# Fitting a minibinder to FliT

How do you cover a greasy surface that has charges scattered through it? This helical site on FliT, a flagellar protein from Halomonas, mixes leucines, valines and isoleucines with glutamates and arginines. Our 91-residue minibinder meets it mainly through helix 2, flanked by helices 1 and 3.

Target sequence: MTADAPSPQDVVAGYEALLLQTRRMLEATDRQEWETLVSYESDYVLQTRRLRRLDETVPLTDAHRRRKAELIEHILENNLRVRDRLVVRRDELGELIGTTRRQRNLSRAYGVQPVSTAHLHTPTSDDTSHT

Starting binder: MTKEEILKKVEKLSKKLKKIKKEVEKVKAKDKEPKLILQMIIVALQTIILIILMKPVTEKDLKDIEKYFKEINENFEILEKYLKEAKEEQN

Co-folded model of the target and the binder:
Amino acid sequence: MTADAPSPQDVVAGYEALLLQTRRMLEATDRQEWETLVSYESDYVLQTRRLRRLDETVPLTDAHRRRKAELIEHILENNLRVRDRLVVRRDELGELIGTTRRQRNLSRAYGVQPVSTAHLHTPTSDDTSHT
Amino acid sequence: MTKEEILKKVEKLSKKLKKIKKEVEKVKAKDKEPKLILQMIIVALQTIILIILMKPVTEKDLKDIEKYFKEINENFEILEKYLKEAKEEQN
């Protein structure tokens, strides 16, 4: 006699878990821990799919709808910040990939090791994510 | 554009993402760069879904959603270029 019907609390908990995940993703971008960020991909996708299914099927009270809206606003804010940082990293990688391919072609021709250039040696310590 | 039309487009792009993700995993073992671009696409798709779930879709929301679809397509182009170049290096 197992009752496993989803509840409004399950919907809100799903958004709370998603917010926590977006905070972890944002922290990973702050620390430039790109492998850690990539490792969160499966959890983020699964949480989103589950949450959409729950949200489509579970009627919410006015109180839960207000809480949901509040959570989504914070999740969207974190998604935008993660997106902005990923854009910067993508542009950096576009430059690095071009340089690396050029160095790799020279290494094949001459048998020398690639030389890293210095544009990665000046990381910023500024954290201005207050808004 | 209706909520249903937007969700259909999200579903189509999500299927494309699954295909390209598998190809990225096959071709590249050590680089994380294509996976970061995959993450951008995932975040953009999720953002579109959340906008629709949160509130009625306004004209401003439609413009934002179109911008995210454009961004998603641009990132797919970057991944497709990467995969093409990776295949050429295997030859």
């Amino acid at each position: 006699m197992t009752a496993d019907a989803p509840s409004p609390q399950d919907v809100v908990a799903g958004y709370e878990a998603l917010l926590l995940q977006t905070r972890r993703m944002l922290e990973a971008t702050d620390r430039q821990e790109w492998e850690t960020l990539v490792s969160y991909e499966s959890d983020y996708v699964l949480q989103t799919r589950r949450l959409r299914r729950l949200d489509e099927t579970v009627p919410l009270t006015d109180a839960h709808r207000r809480r949901k809206a509040e959570l989504i606003e914070h999740i969207l804010e974190n998604n935008l910040r993660v997106r902005d940082r990923l854009v910067v990293r993508r542009d950096e990688l576009g430059e690095l990939i071009g340089t690396t391919r050029r160095q790799r072609n020279l290494s094949r021709a001459y048998g020398v090791q690639p030389v890293s250039t210095a544009h990665l040696h000046t990381p910023t310590s500024d954290d201005t994510s207050h808004t | 554009m209706t909520k249903e039309e937007i969700l259909k487009k999200v579903e189509k792009l999500s299927k494309k993402l699954k295909k390209i993700k598998k190809e990225v995993e096959k071709v590249k073992a050590k680089d994380k760069e294509p996976k970061l671009i995959l993450q951008m696409i995932i975040v953009a798709l999720q953002t579109i879904i959340l906008i629709i779930l949160m509130k009625p879709v306004t004209e401003k929301d439609l413009k934002d959603i179109e911008k995210y679809f454009k961004e998603i397509n641009e990132n797919f182009e970057i991944l497709e270029k990467y995969l093409k170049e990776a295949k050429e290096e295997q030859n």

Every structure here is computed, as is every gain, loss or tie in binding; none is measured.

## 1. Is Q39I+E89A predicted to strengthen or weaken binding?

Strengthen it. On binder helix 2, Gln39 lies against the target's Glu41 and Leu86; isoleucine keeps both and adds Leu37 and Val38. On helix 3, Ala89 gives up a salt bridge to target Arg104. The extra nonpolar packing plausibly helps, though neither swap is tested alone. This becomes the working design.

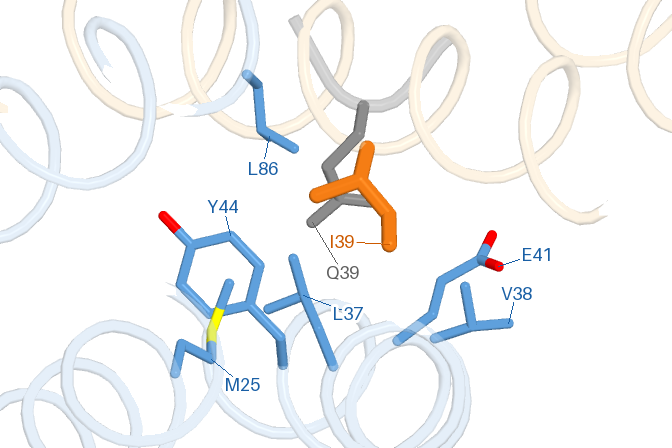
Q39I near target Leu37, Val38, Glu41 and Leu86, with the old side chain gray, the new one orange and target residues blue. Here and below, any dashes link polar atoms that lie close in one sampled model; the text follows the consensus of the predictions, so the two can differ.

## 2. What does V24I do to binding?

Predicted binding barely changes. Neither valine nor isoleucine at this helix 1 position makes steady contact with FliT, so we keep valine.

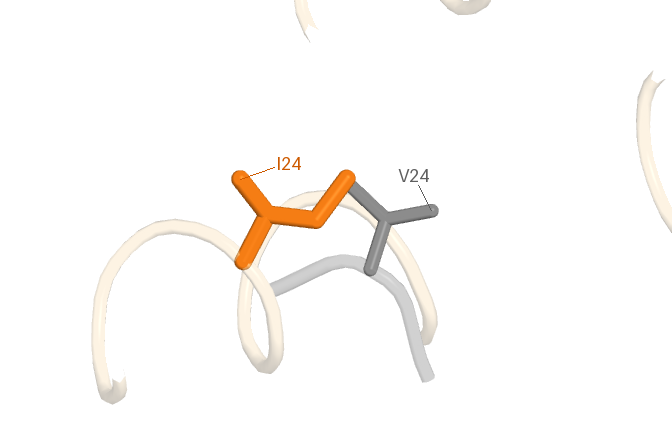
V24I, with no target residue close enough to draw.

## 3. Would K21R tighten or loosen the grip?

Neither, the model suggests. Arginine preserves the salt bridge from binder helix 1 to target Glu41 and adds a hydrogen bond to target Ser42. Either positive side chain seems to serve, and Lys21 stays.

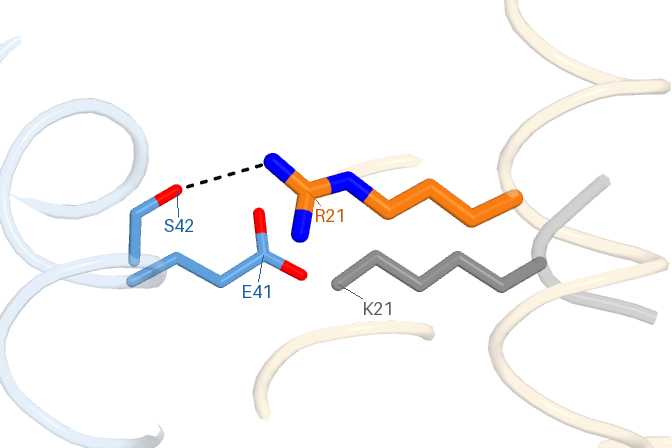
K21R beside target Glu41 and Ser42.

## 4. Does K21E+E85D make a better or worse binder?

A far worse one, computationally, with no reliable docked arrangement. The binder's Lys21 pairs with target Glu41, and its Glu85 with target Arg101. Reversing the first charge probably causes repulsion, while shortening the second side chain may strain its bridge. We keep neither.

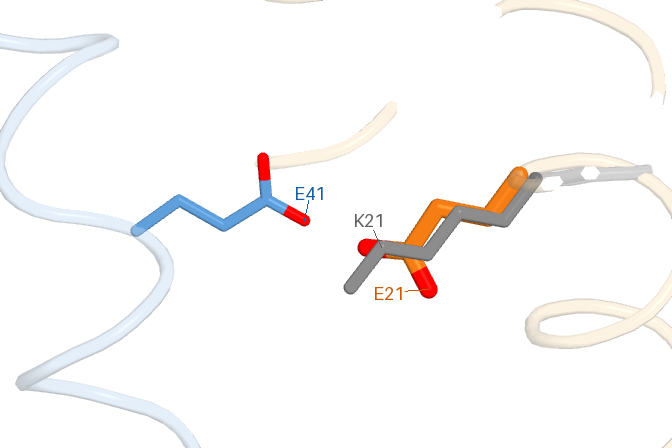
K21E near target Glu41, with the variant laid onto the earlier pose.

## 5. What happens to binding with K67R+E71D?

It likely goes down. On binder helix 3, position 67 makes no steady target contact either way. Asp71 retains the salt bridge to target Arg83 but loses glutamate's packing against it. The shorter chain may be the cost; both swaps are dropped.

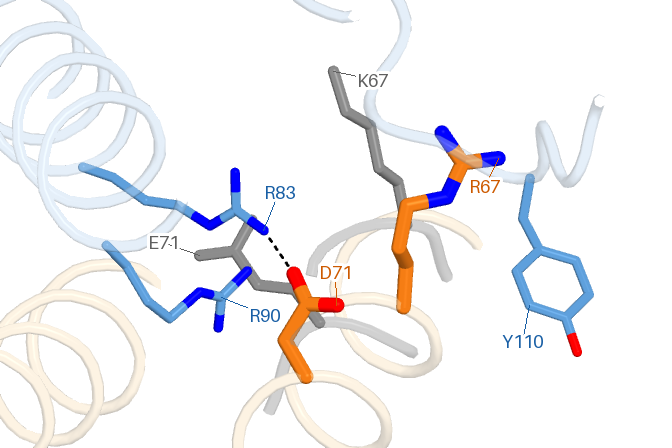
K67R+E71D with target Arg83, Arg90 and Tyr110.

## 6. Should L50R strengthen or weaken binding?

It is predicted to weaken it sharply. Leu50, late in binder helix 2, rests on the target's Ile75 and Leu76. With arginine, the model cannot place the binder confidently, presumably because a bulky charge suits this oily patch poorly. Leucine stays.

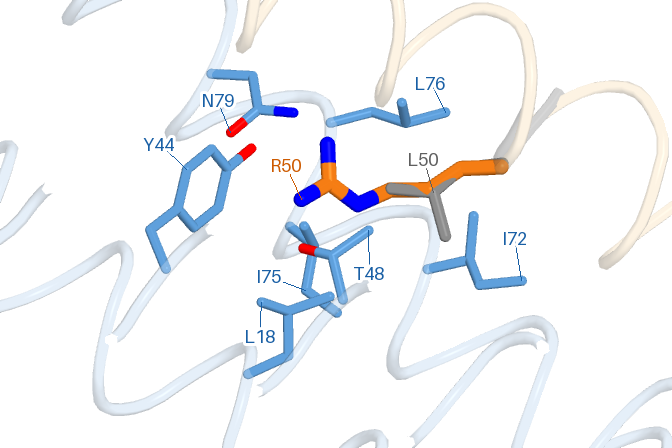
L50R laid onto the earlier pose, near target Leu18, Ile72, Ile75 and Leu76.

## 7. How does E33Y affect binding?

It leaves computed binding about level. Early in binder helix 2, Glu33 pairs with target Arg89 and touches Leu93. Tyrosine trades the salt bridge for broader packing on the target's Arg90, Leu93, Gly94 and Ile97. The exchange looks even, and we keep glutamate.

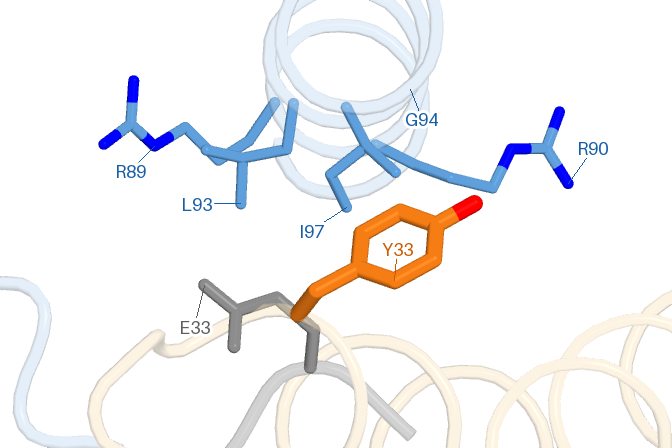
E33Y among target Arg89, Arg90, Leu93, Gly94 and Ile97.

## 8. Would K21Y+K35W tighten or loosen the hold on FliT?

Loosen it greatly, by prediction, leaving no trustworthy pose. Tyrosine removes the charge that binder Lys21 offers target Glu41, while tryptophan puts a large ring where binder Lys35 lies against target Val38. Either could be responsible, and both are discarded.

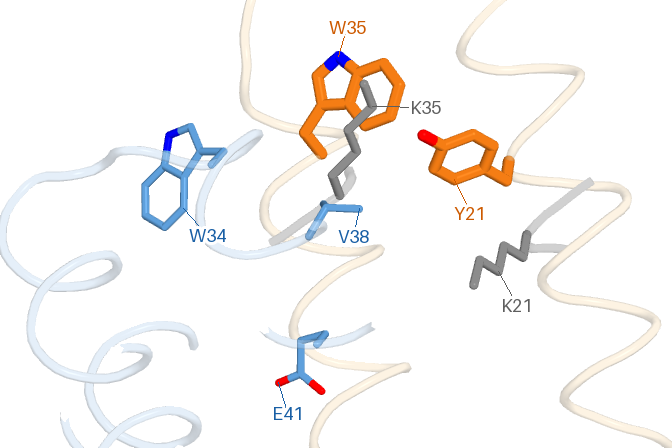
K21Y+K35W with target Trp34, Val38 and Glu41.

## 9. Is the binder better or worse after Q46I+E71Q?

Better, the model says, and both swaps join the working design. Binder Ile46 covers the same target residues as glutamine, Tyr44 and Thr48, but with a wholly nonpolar side chain. Binder Gln71 replaces the salt bridge and packing at target Arg83 with a hydrogen bond. Burying less polar surface at 46 could explain the gain, but the swaps come together.

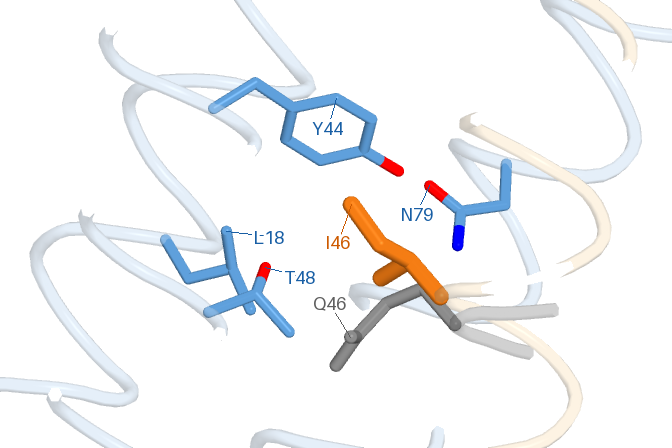
Q46I near target Leu18, Tyr44, Thr48 and Asn79.

## 10. What happens to binding in the P34V+L50S variant?

It likely stays put, although the binder docks differently. Binder position 34 has no steady contact before or after. Leu50's packing on the target's Leu18, Ile72, Ile75 and Leu76 gives way to a serine hydrogen bond with Asn79. Leucine is apparently not indispensable, though the new pose complicates the comparison. Neither swap is adopted.

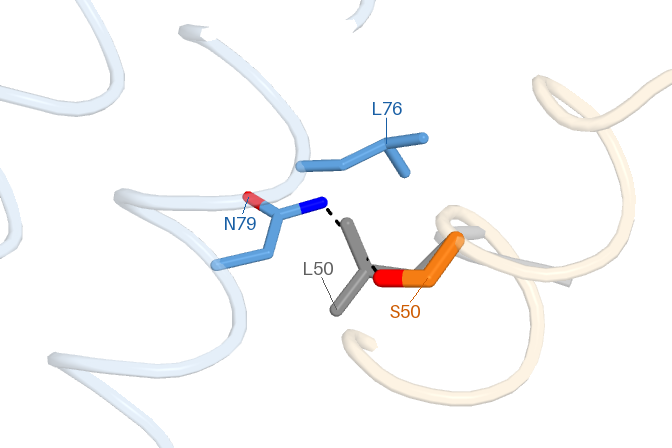
L50S near target Leu76 and Asn79, with the old binder laid onto the new pose.

## 11. Is T47S expected to strengthen or weaken binding?

Strengthen it, so serine enters the working design. Midway along binder helix 2, it keeps threonine's hydrogen bond to target Asn79 but loses the contact with Leu76. Elsewhere, binder Gln71 gains packing on target Arg83, and binder Ile42 leaves target Tyr44. Removing a methyl may let the helices settle, but the contacts offer no clear explanation.

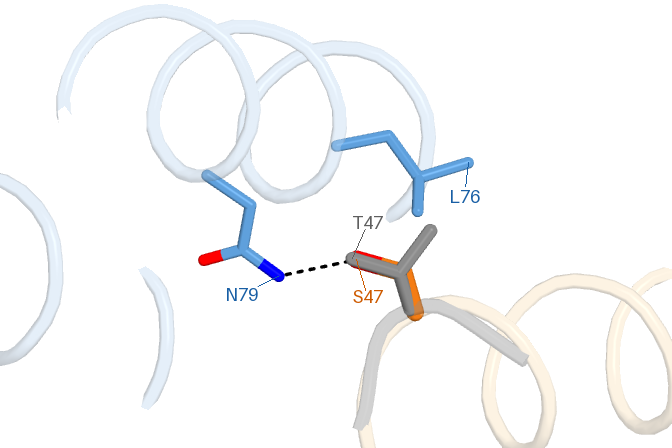
T47S beside target Leu76 and Asn79.

## 12. What does I39D+I42V do to binding?

It severely impairs predicted binding and changes the pose. Binder residue 39 leaves the target's Leu37, Val38 and Leu86; as aspartate it pairs with Arg89 and touches Leu93, but sits near the like-charged Glu35. Binder residue 42 moves from target Glu41 and Val45 to Val38. A charge probably cannot replace the nonpolar packing at 39, though the smaller valine may contribute. Both isoleucines stay.

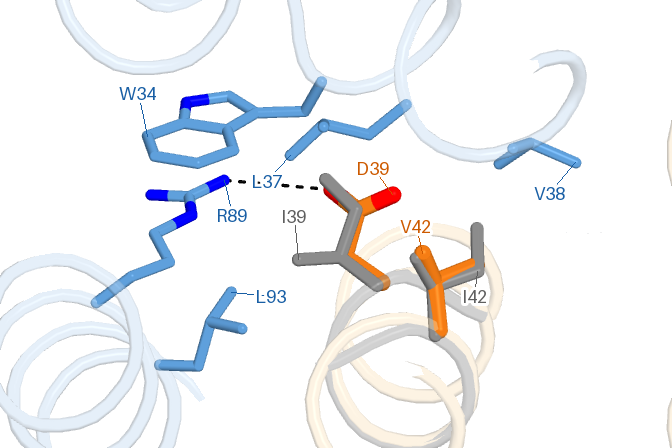
I39D+I42V with target Trp34, Leu37, Val38, Arg89 and Leu93, the old binder laid onto the new pose.

## 13. Would Q71E+K81E tighten or loosen the grip?

Probably neither. Binder Glu71 restores the salt bridge to target Arg83. Position 81, previously out of steady contact, now touches target Ile97 and pairs with Arg101. Meanwhile, binder Glu33 comes near the like-charged target Glu92, perhaps offsetting the new bridges. The working design stands.

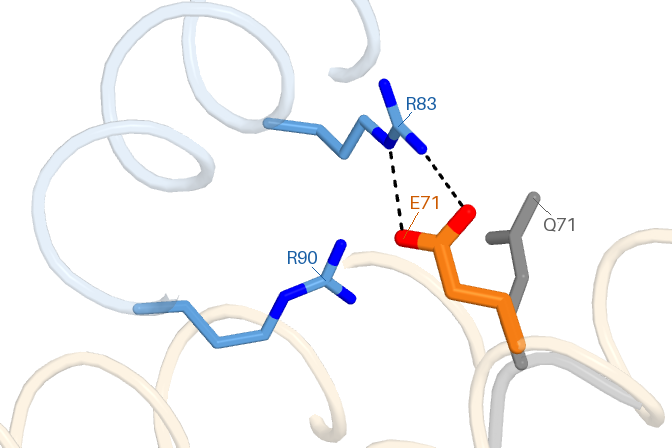
Q71E with target Arg83 and Arg90.

## 14. Does K21L make a better or worse binder?

A much worse one, as modelled. Leucine cannot form the bridge to target Glu41 and instead touches Glu35 as the pose shifts. The binder's Lys32, Ile37 and Ile42 also lose their links to target Glu35, Arg90 and Val45, respectively. This lone swap suggests that the positive charge at 21 helps position the whole interface, and we keep it.

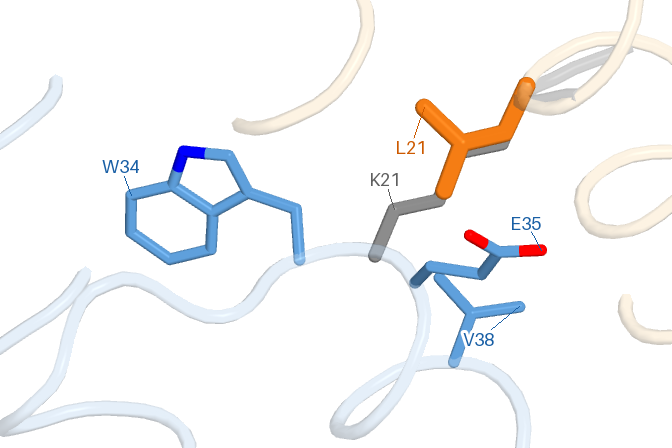
K21L near target Trp34, Glu35 and Val38, with the old binder laid onto the new pose.

## 15. What happens to binding with I49L?

It likely holds steady. Both side chains only graze target Arg52 from binder helix 2, so moving the branch point seems to matter little. Ile49 remains.

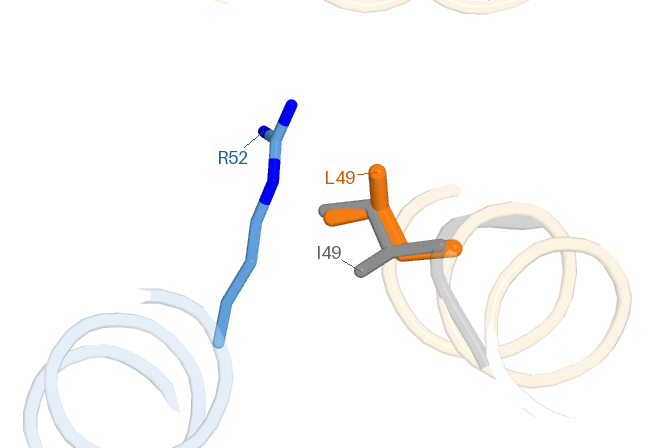
I49L beside target Arg52.

## 16. Is L36D predicted to strengthen or weaken binding?

Weaken it drastically, with no dependable pose emerging. Binder Leu36 nestles against the target's Trp34 and Leu86. Aspartate would probably lose that packing and have to shed water in a nonpolar spot, so leucine stays.

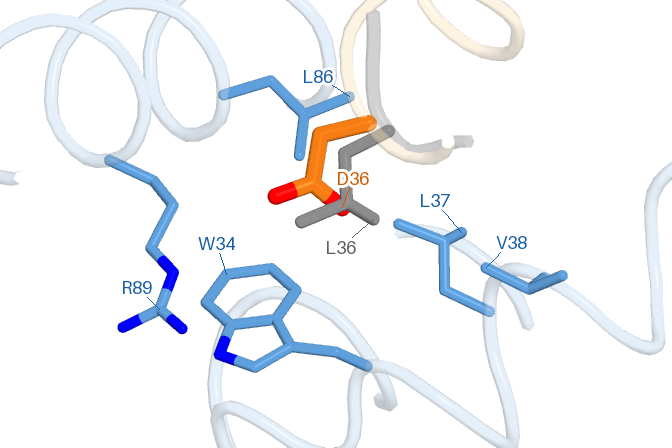
L36D laid onto the earlier pose, near target Trp34, Leu37, Val38, Leu86 and Arg89.

## What FliT wants from a binder

The best design carries Q39I+Q46I+T47S+E71Q+E89A. Its predicted binding is far better than the starting binder's, and its modelled interface is confident.

Final binder: MTKEEILKKVEKLSKKLKKIKKEVEKVKAKDKEPKLILIMIIVALISIILIILMKPVTEKDLKDIEKYFKQINENFEILEKYLKEAKEAQN

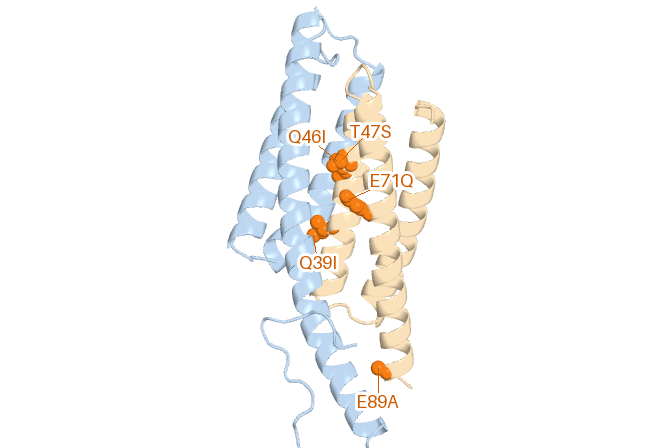
The final complex, with the target pale blue, the binder pale orange and side chains that differ from the start as orange spheres.

The predictions favor a largely nonpolar face on binder helix 2: Leu36 against target Trp34 and Leu86, Ile39 against Leu37 and Val38, and Ile46 against Tyr44 and Thr48. Support for both isoleucines comes from paired swaps. Binder Met40, Ile42 and Leu50 extend this face, though Met40 is never varied.

Among the polar contacts, the models favor lysine or arginine at binder position 21 for target Glu41, and serine over threonine at 47 for target Asn79. At 71, glutamine or glutamate appears to suit target Arg83, while the shorter aspartate is doubtful.

They disfavor losing the positive charge at 21, placing aspartate at 36 or probably 39, and putting arginine at 50. Extra contacts around the rim, as at binder positions 33 and 81, bring no predicted gain in these variants.